The target is a PRC-barrel domain-containing protein from the Terrabacteria group, possibly a single domain of it.

Target sequence: MAEVTVRDIMDATAYDRSEVEIGPVREVFLDDASGQPTFALIGRGLFNLRSALVPLRGSRLVEGKLILSVSAEAVASAPAWSVEDGLTEDQQQRIYEHFALTDIADGKEHATNA

Starting antibody Fv, numbered sequentially along each chain: VH: EVQLQESGPSLVKPSQTLSLTCSVTGDSITSNHWSWIRKFPGNKLEYMGYILDDGSTNYHPSLKSRISITRDTSKNQYYLQLNSVTTEDTATYYCASTDDGVWGAGTTVTVSS VL: DIVLTQSPATLSVTPGDSVSLSCRASQSIRGFLHWYQQKSHESPRLLIKYASTLASGIPSRFSGSGSGTDFTLSINSVETEDFGMYFCQQALTPPITFGGGTKLEIK

Here is the predicted structure of the unmutated complex.
């Protein structure tokens, strides 16, 4: 069993739940209480000049591909958040609401289907 | 599907302002980031700067004092202005989409008296 | 600024040969390396994105590898339309920079 590290996520390219390419991981945010990676800043576009903040809940890492539980459309429409000072719990909740916690049936995370 | 075409003068005199237009088709200018890149004689490429989908700009530090990138969303065009040109600004100028890596065909500008 | 050093500067080959082009970064750019082809009087064409992902519409004879500082573009069985200039580009650390290019020419 290989444990997923922050470096493994940092070296990955993100894809949406249908494996549509989004972009490279620029930064990983850890939950203060658990120390687990919970959000990532994904570079968008070839020149890596825009970014989107996405939840890692339900994601899986396969051979350098970070497959997210969210759609590319949701990523493209995500609000721009300032992450210079980190993420507040209110911002984290708004991100979860935007992306798919409301879209994930019955509290089941996409990556837990195996 | 996104296509870019540069237009503007092929000859500019030293100390004048170089002004180029990039016409974009197949995508809205507000749904992408757009760049200007130039290639000098000898094939050296220089990234000049970009304009984001919200209209904000970022410029290469060596050009910051004399470059301006602007857009007109109603015409689906964006522009390069480079002030106080010298013969060292002779290059082929390209516009490019930064999200897709699609470049225009380029326009050659010679700076000569 | 991150310097990208491409080698060789010129590579002379016969159609059908297989070749490798090198791009070396002055500091780690992880996987944020793209490869372009540019033929005379044409716009640059994206070949490989993020070191190893083949761009849409690019023939499978092109491939890319590497991470960190050392990157390779490979062309398996060069065809006559492949002759031209090849550039690498990094997109991790501003400002965006390009390599000096490798000219692929017919022997």
């Amino acid at each position: 069993m290989a444990e997923v590290t922050v470096r493994d996520i940092m070296d990955a390219t993100a894809y949406d739940r249908s494996e549509v390419e989004i972009g490279p991981v620029r930064e990983v945010f850890l939950d203060d209480a658990s120390g687990q990676p919970t959000f990532a800043l994904i570079g968008r576009g070839l020149f890596n000049l825009r970014s989107a903040l996405v939840p890692l809940r339900g994601s899986r890492l396969v051979e350098g591909k970070l497959i997210l539980s969210v759609s590319a459309e949701a990523v493209a429409s995500a609000p721009a958040w300032s992450v210079e000072d980190g993420l507040t719990e209110d911002q984290q909740q708004r991100i979860y609401e935007h992306f798919a916690l409301t879209d994930i049936a019955d509290g089941k995370e996409h990556a837990t289907n195996a | 599907e996104v296509q870019l075409q540069e237009s503007g003068p092929s000859l500019v005199k030293p100390s004048q302002t170089l002004s180029l237009t990039c016409s974009v088709t197949g995508d809205s200018i507000t749904s992408n980031h757009w760049s200007w890149i130039r290639k000098f004689p000898g094939n050296k490429l220089e990234y000049m700067g970009y304009i984001l989908d919200d209209g904000s700009t970022n410029y290469h530090p060596s050009l910051k004092s004399r470059i301006s990138i602007t857009r007109d969303t109603s015409k689906n065009q964006y522009y390069l202005q480079l002030n106080s040109v010298t013969t060292e600004d002779t290059a082929t100028y390209y516009c490019a989409s930064t999200d897709d890596g699609v470049w225009g065909a380029g326009t050659t500008v010679t700076v000569s008296s | 600024d991150i310097v990208l050093t491409q080698s060789p500067a010129t590579l002379s080959v016969t159609p059908g040969d297989s070749v490798s082009l090198s791009c070396r970064a002055s500091q780690s750019i992880r996987g944020f390396l793209h490869w372009y082809q540019q033929k005379s009087h044409e716009s640059p064409r994206l070949l490989i994105k993020y070191a190893s992902t083949l761009a849409s519409g690019i023939p499978s004879r092109f491939s890319g590898s590497g991470s960190g500082t050392d990157f390779t573009l490979s062309i398996n069985s060069v065809e006559t339309e492949d002759f031209g200039m090849y550039f690498c580009q990094q997109a991790l650390t501003p400002p965006i920079t390009f390599g000096g290019g490798t000219k692929l020419e017919i022997k």

The site centres on target Gly45 to Arg50, where hydrophobic Leu46, Phe47 and Leu49 meet both antibody chains. All structures and outcomes here come from computation, and none reflects a binding experiment.

What happens with heavy-chain p.Thr98Ser and p.Asp100Glu? In CDR-H3, Thr98 hydrogen-bonds to target Phe47, backbone to backbone, and rests against it and target Leu49; Asp100 grazes target Leu46.

Prediction: This scores above the start and becomes the working design. Ser98 adds a backbone bond to target Leu46, and heavy-chain Ser35 and Ala96 meet target Phe47. Heavy-chain Asp54 replaces Asp99 in pairing with target Arg50. Glu100 adds no contact, so losing threonine's methyl may be what improves the fit.

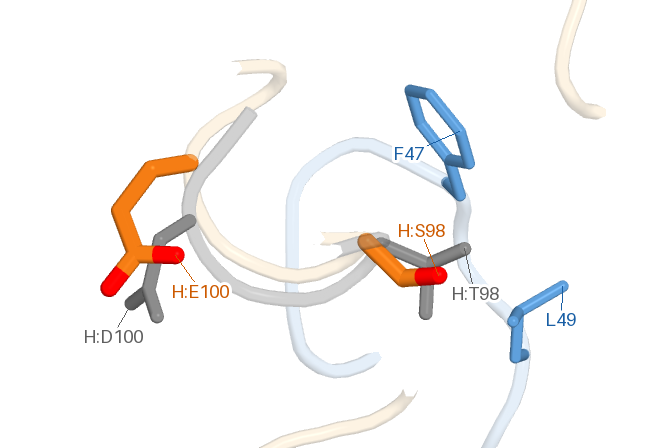
Heavy-chain p.Thr98Ser and p.Asp100Glu, old side chains gray and new orange, with target Phe47 and Leu49 in blue. In every panel, a dashed line is a polar contact in that particular model; the description keeps to bonds found in a majority of the models.

How do heavy-chain p.Ser98Tyr and p.Gly101Ala fare with light-chain p.Leu92Ile? Ser98 bonds to target Leu46 and Phe47, which Gly101 brushes; Leu92 grazes target Asn48.

Prediction: The design scores far below the working design, with no reliable placement. A tyrosine ring may crowd target Phe47.

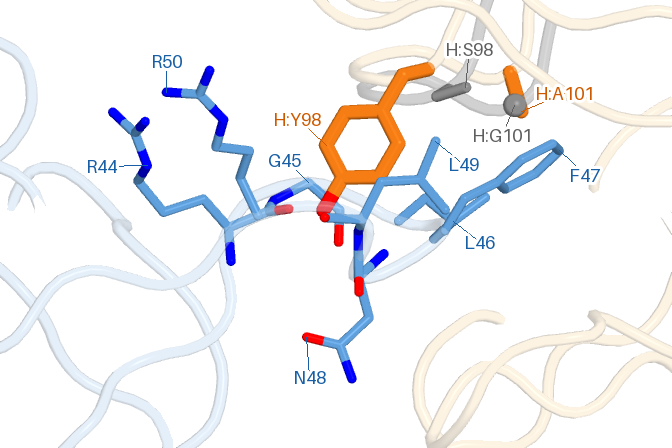
Heavy-chain p.Ser98Tyr and p.Gly101Ala, overlaid on the earlier pose, with target Arg44 to Arg50.

What about heavy-chain p.Leu52Trp and p.Ser98Met with light-chain p.Arg30Trp? Leu52 lies against target Arg50, Ser98 against target Phe47 and Leu49, and Arg30 bonds to target Val25's backbone.

Prediction: By the model, binding is far less likely, and no dependable complex emerges. Added bulk or the loss of arginine's hydrogen bond could be responsible.

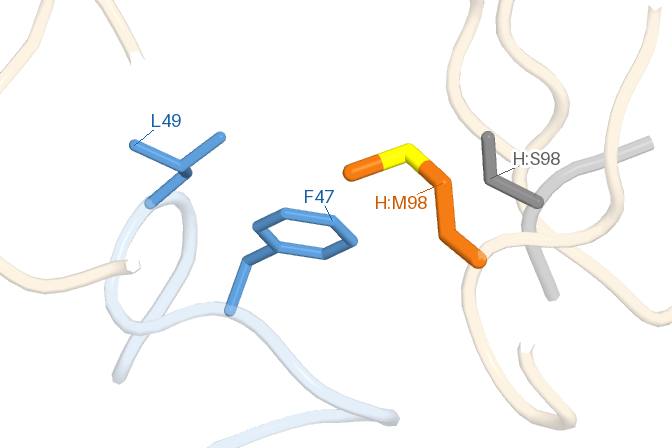
Heavy-chain p.Ser98Met with target Phe47 and Leu49.

And heavy-chain p.Ser98Val with light-chain p.Arg30Trp? Both old residues bond to the target's backbone.

Prediction: This scores far below the working design and cannot be placed confidently. Valine is about the size of the original threonine, so the cause may be the missing hydroxyl or the tryptophan.

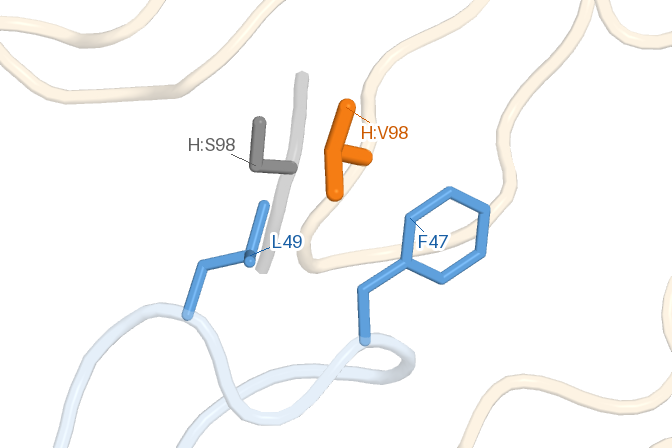
Heavy-chain p.Ser98Val with target Phe47 and Leu49.

What follows from heavy-chain p.Tyr50Glu, p.Ser97Thr and p.Gly101Gln? Tyr50, in CDR-H2, covers target Leu49; the other two skim target Phe47.

Prediction: The model finds binding far less likely and leaves the pose uncertain. Charged glutamate is probably a poor partner for leucine.

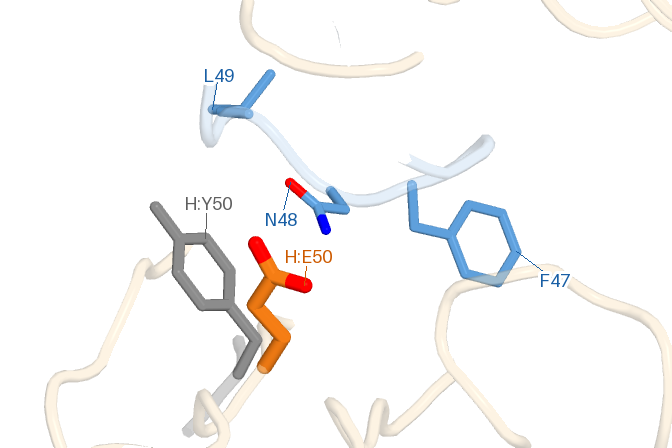
Heavy-chain p.Tyr50Glu with target Phe47, Asn48 and Leu49.

How about heavy-chain p.Ser35Trp and p.Ser98Ile? Both serines sit against target Phe47.

Prediction: The pair scores far below the working design, without a trustworthy pose. Larger side chains may fill the space the target's ring needs.

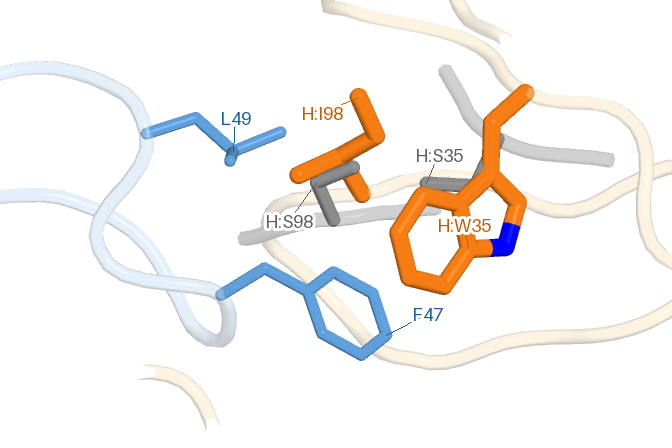
Heavy-chain p.Ser98Ile and p.Ser35Trp with target Phe47 and Leu49.

What do heavy-chain p.Ser35Asp, p.Ser98Pro and p.Asp99Ala do? Ser35 touches target Phe47, while Ser98 and Asp99 bond to target Leu46's backbone.

Prediction: Binding is far less likely by the model, which settles on no arrangement. Proline lacks a backbone hydrogen to donate, and Asp35 could bury a charge.

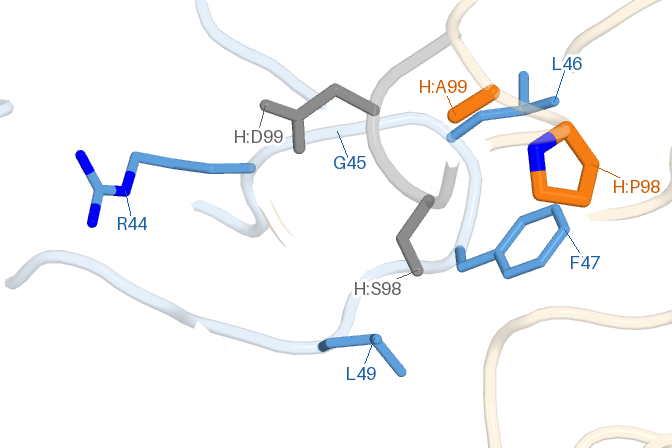
Heavy-chain p.Ser98Pro and p.Asp99Ala, overlaid on the earlier pose, with target Leu46, Phe47 and Leu49.

What comes of heavy-chain p.Asn58Asp with light-chain p.Gly31Lys and p.Ile96Met? Only Ile96, in CDR-L3, has a steady contact, with target Phe47.

Prediction: This scores above the working design and replaces it. Met96 keeps that contact, perhaps fitting the ring more flexibly; Asp58 and Lys31 make no lasting contact. Target Arg50 gains a hydrogen bond from heavy-chain His33 but loses heavy-chain Asp54. No single swap can take the credit.

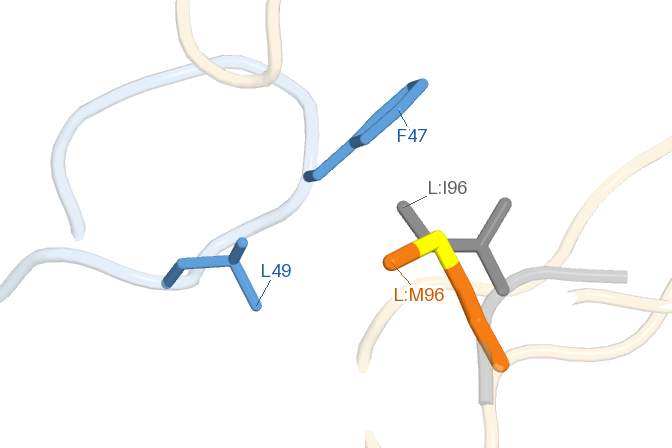
Light-chain p.Ile96Met with target Phe47 and Leu49.

Where do heavy-chain p.Leu52Ile and p.Ala96Asn lead with light-chain p.Tyr50Val? Leu52 grazes target Leu49, and Ala96 touches target Phe47. Tyr50 rests on target Pro24 and bonds to target Gly45's backbone.

Prediction: The result scores below the working design. Ile52 and Val50 lack steady contacts, Asn96 only skims target Phe47, and light-chain Met96 loses it. Polar asparagine may disturb this hydrophobic pocket.

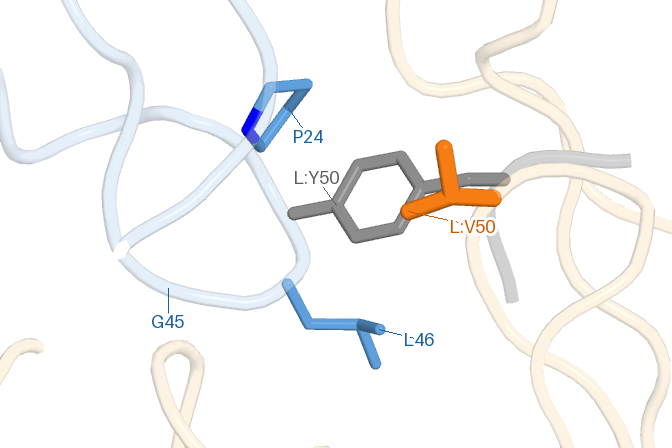
Light-chain p.Tyr50Val with target Pro24, Gly45 and Leu46.

What if heavy-chain p.Leu52Asp joins light-chain p.Phe32Val and p.Tyr50Ser? Leu52 brushes target Leu49, Phe32 meets target Pro24, Arg26 and Asn48, and Tyr50 contacts target Pro24 and Gly45.

Prediction: More likely to bind by the model, this becomes the working design. Val32 keeps target Pro24, Asp52 has no steady partner, and light-chain Ser50 and Thr53 hydrogen-bond to target Glu21. Replacing the rings may let these CDR-L2 hydroxyls reach the carboxylate.

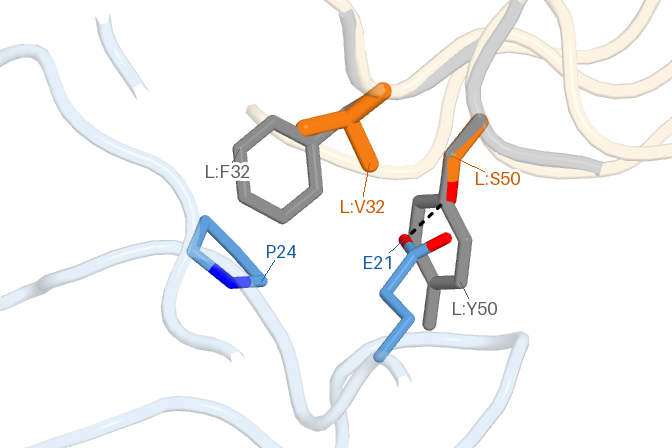
Light-chain p.Phe32Val and p.Tyr50Ser with target Glu21 and Pro24, the old binder overlaid on the new pose.

How do heavy-chain p.Tyr50Phe and p.Asp99Ser fare with light-chain p.Ser50Arg? Tyr50 touches target Leu49, Asp99 forms a salt bridge with target Arg50 again, and Ser50 bonds to target Glu21.

Prediction: They score below the working design. The new arginine pairs with target Glu21 and Phe50 touches target Leu49 and Arg50, but Ser99 keeps only its backbone bond. The lost salt bridge and reduced packing elsewhere may outweigh the gains.

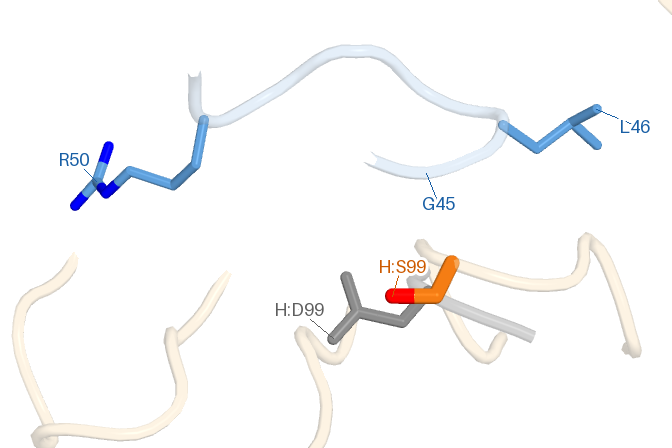
Heavy-chain p.Asp99Ser with target Gly45, Leu46 and Arg50.

What about heavy-chain p.Tyr50Asn and p.Ser98Tyr with light-chain p.Leu92Lys? The old residues respectively touch target Leu49, hold target Leu46 and Phe47, and graze target Asn48.

Prediction: The model rates binding far less likely and offers no reliable pose. Tyr98 may again crowd the pocket, while Asn50 offers less hydrophobic surface.

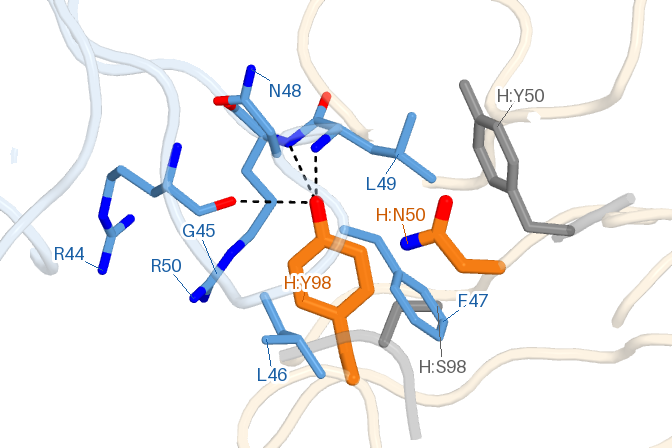
Heavy-chain p.Ser98Tyr and p.Tyr50Asn with target Arg44 to Arg50.

What happens when heavy-chain p.Asp99Ser accompanies light-chain p.Lys49Arg? Asp99 pairs with target Arg50; framework Lys49 lies against target Leu46.

Prediction: This scores below the working design. Arg49 adds a salt bridge to target Glu21, which loses light-chain Thr53. Ser99 loses target Arg50, and heavy-chain Tyr47 leaves target Phe47. Both Ser99 designs suggest that aspartate's charge helps here, though both also add an arginine.

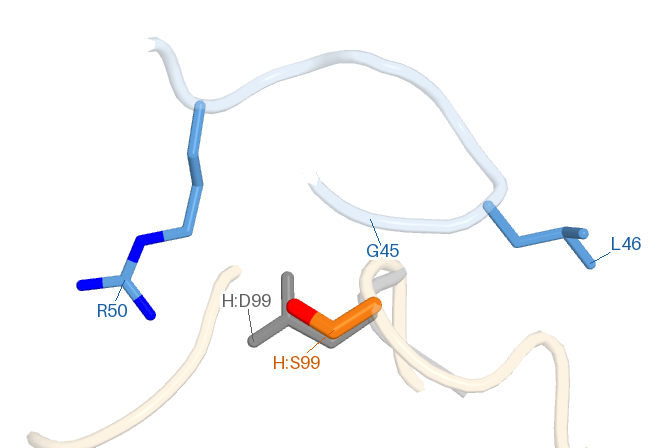
Heavy-chain p.Asp99Ser beside target Gly45, Leu46 and Arg50.

And heavy-chain p.His33Phe with light-chain p.Arg30Asn and p.Ala91Arg? His33 meets target Leu49 and Arg50, Arg30 bonds to target Met10 and Val25, and Ala91 contacts target Phe47 and Asn48.

Prediction: The design scores far below the working design, and the pose shifts. Phe33 adds target Leu46 and Asn30 bonds to target Met10 and Ala12, but target Phe47 scarcely meets Arg91 and loses heavy-chain Ser35 and Ile37. A long, charged residue probably disrupts that pocket.

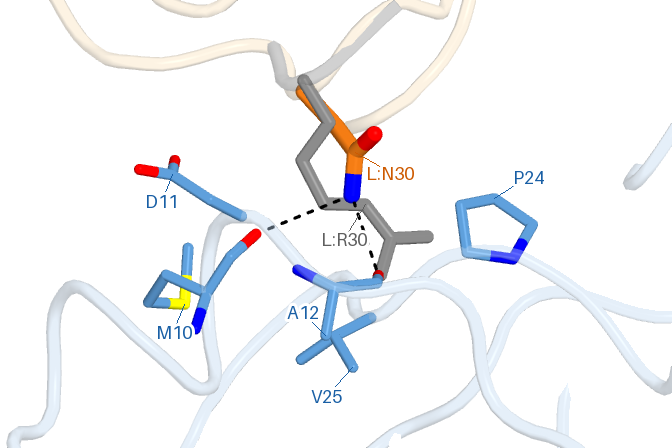
Light-chain p.Arg30Asn with target Met10, Ala12 and Val25, the old binder overlaid on the new pose.

What do heavy-chain p.Asp53Glu and p.Gly101Arg do? Asp53 forms a salt bridge with target Arg50; Gly101 brushes target Leu46 and Phe47.

Prediction: Binding becomes far less likely by the model, with no credible pose to explain why. Glutamate keeps the charge, and every design replacing Gly101 falls sharply, hinting that CDR-H3 needs glycine's smallness or flexibility.

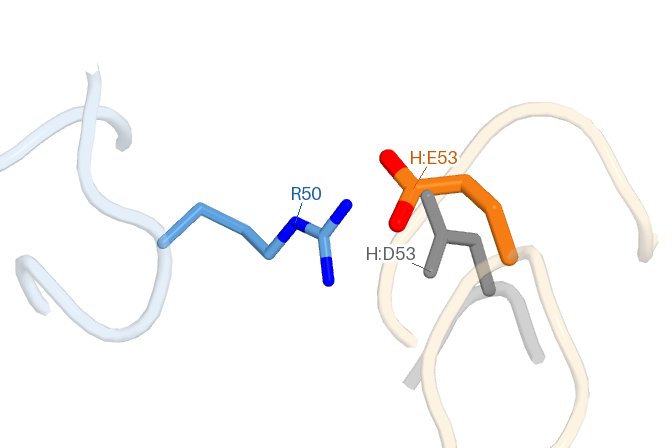
Heavy-chain p.Asp53Glu with target Arg50.

How about heavy-chain p.Tyr50Glu, p.Ala96Glu and p.Ser98Gly? Tyr50 covers target Leu49, while Ala96 and Ser98 flank target Phe47.

Prediction: These score far below the working design. Both glutamates keep their contacts, but Gly98 loses target Phe47, and heavy-chain Asp99 loses its backbone bond to target Leu46. Charges beside hydrophobic groups and a looser loop are plausible causes.

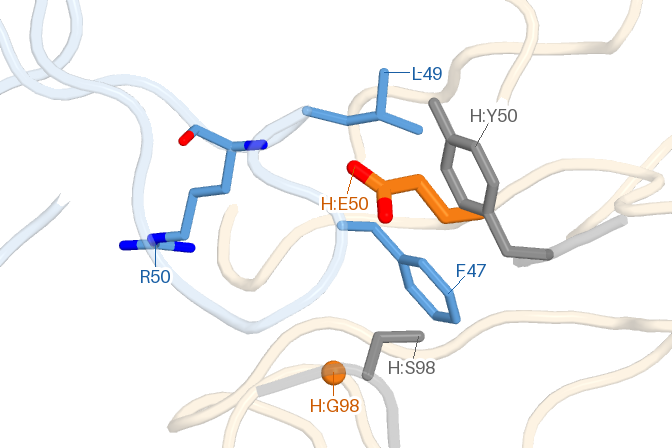
Heavy-chain p.Ser98Gly and p.Tyr50Glu with target Phe47, Leu49 and Arg50.

The best design carries heavy-chain p.Leu52Asp, p.Asn58Asp, p.Thr98Ser and p.Asp100Glu, with light-chain p.Gly31Lys, p.Phe32Val, p.Tyr50Ser and p.Ile96Met. It scores far above the start, and its predicted interface is moderately confident.

Final sequence: VH: EVQLQESGPSLVKPSQTLSLTCSVTGDSITSNHWSWIRKFPGNKLEYMGYIDDDGSTDYHPSLKSRISITRDTSKNQYYLQLNSVTTEDTATYYCASSDEGVWGAGTTVTVSS VL: DIVLTQSPATLSVTPGDSVSLSCRASQSIRKVLHWYQQKSHESPRLLIKSASTLASGIPSRFSGSGSGTDFTLSINSVETEDFGMYFCQQALTPPMTFGGGTKLEIK

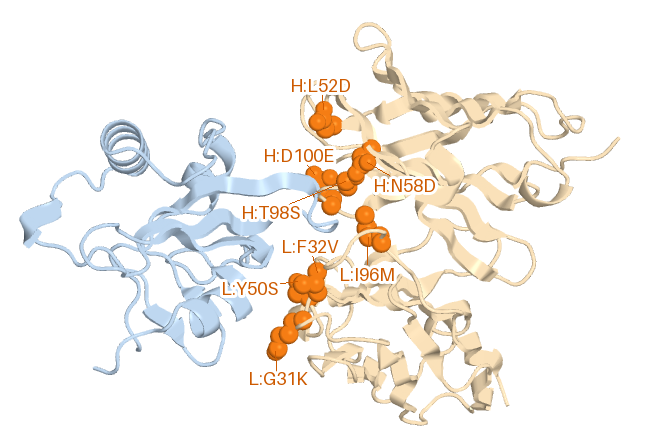
The final complex, target pale blue and binder pale orange, with side chains changed from the start as orange spheres.

The predictions favor an uncharged, uncrowded pocket for target Phe47: small heavy-chain Ser35, Ala96 and Ser98 and light-chain Ala91, alongside heavy-chain Ile37 and Tyr47 and light-chain Gln89 and Met96. Heavy-chain Ser98 and Asp99 hold the target's backbone, and light-chain His34, Leu46 and Lys49 surround target Leu46. Around this core, they favor aromatic heavy-chain Tyr50 on target Leu49, acidic heavy-chain Asp53 and Asp99 at target Arg50, light-chain Ser50 and Thr53 hydroxyls at target Glu21, and light-chain Arg30 reaching the target's backbone.

Because swaps come in groups, individual preferences remain inferences. The predictions argue against bulk or charge in the pocket, against replacing heavy-chain Ser98 or Gly101, and against removing the ring of heavy-chain Tyr50 or the charge of heavy-chain Asp99.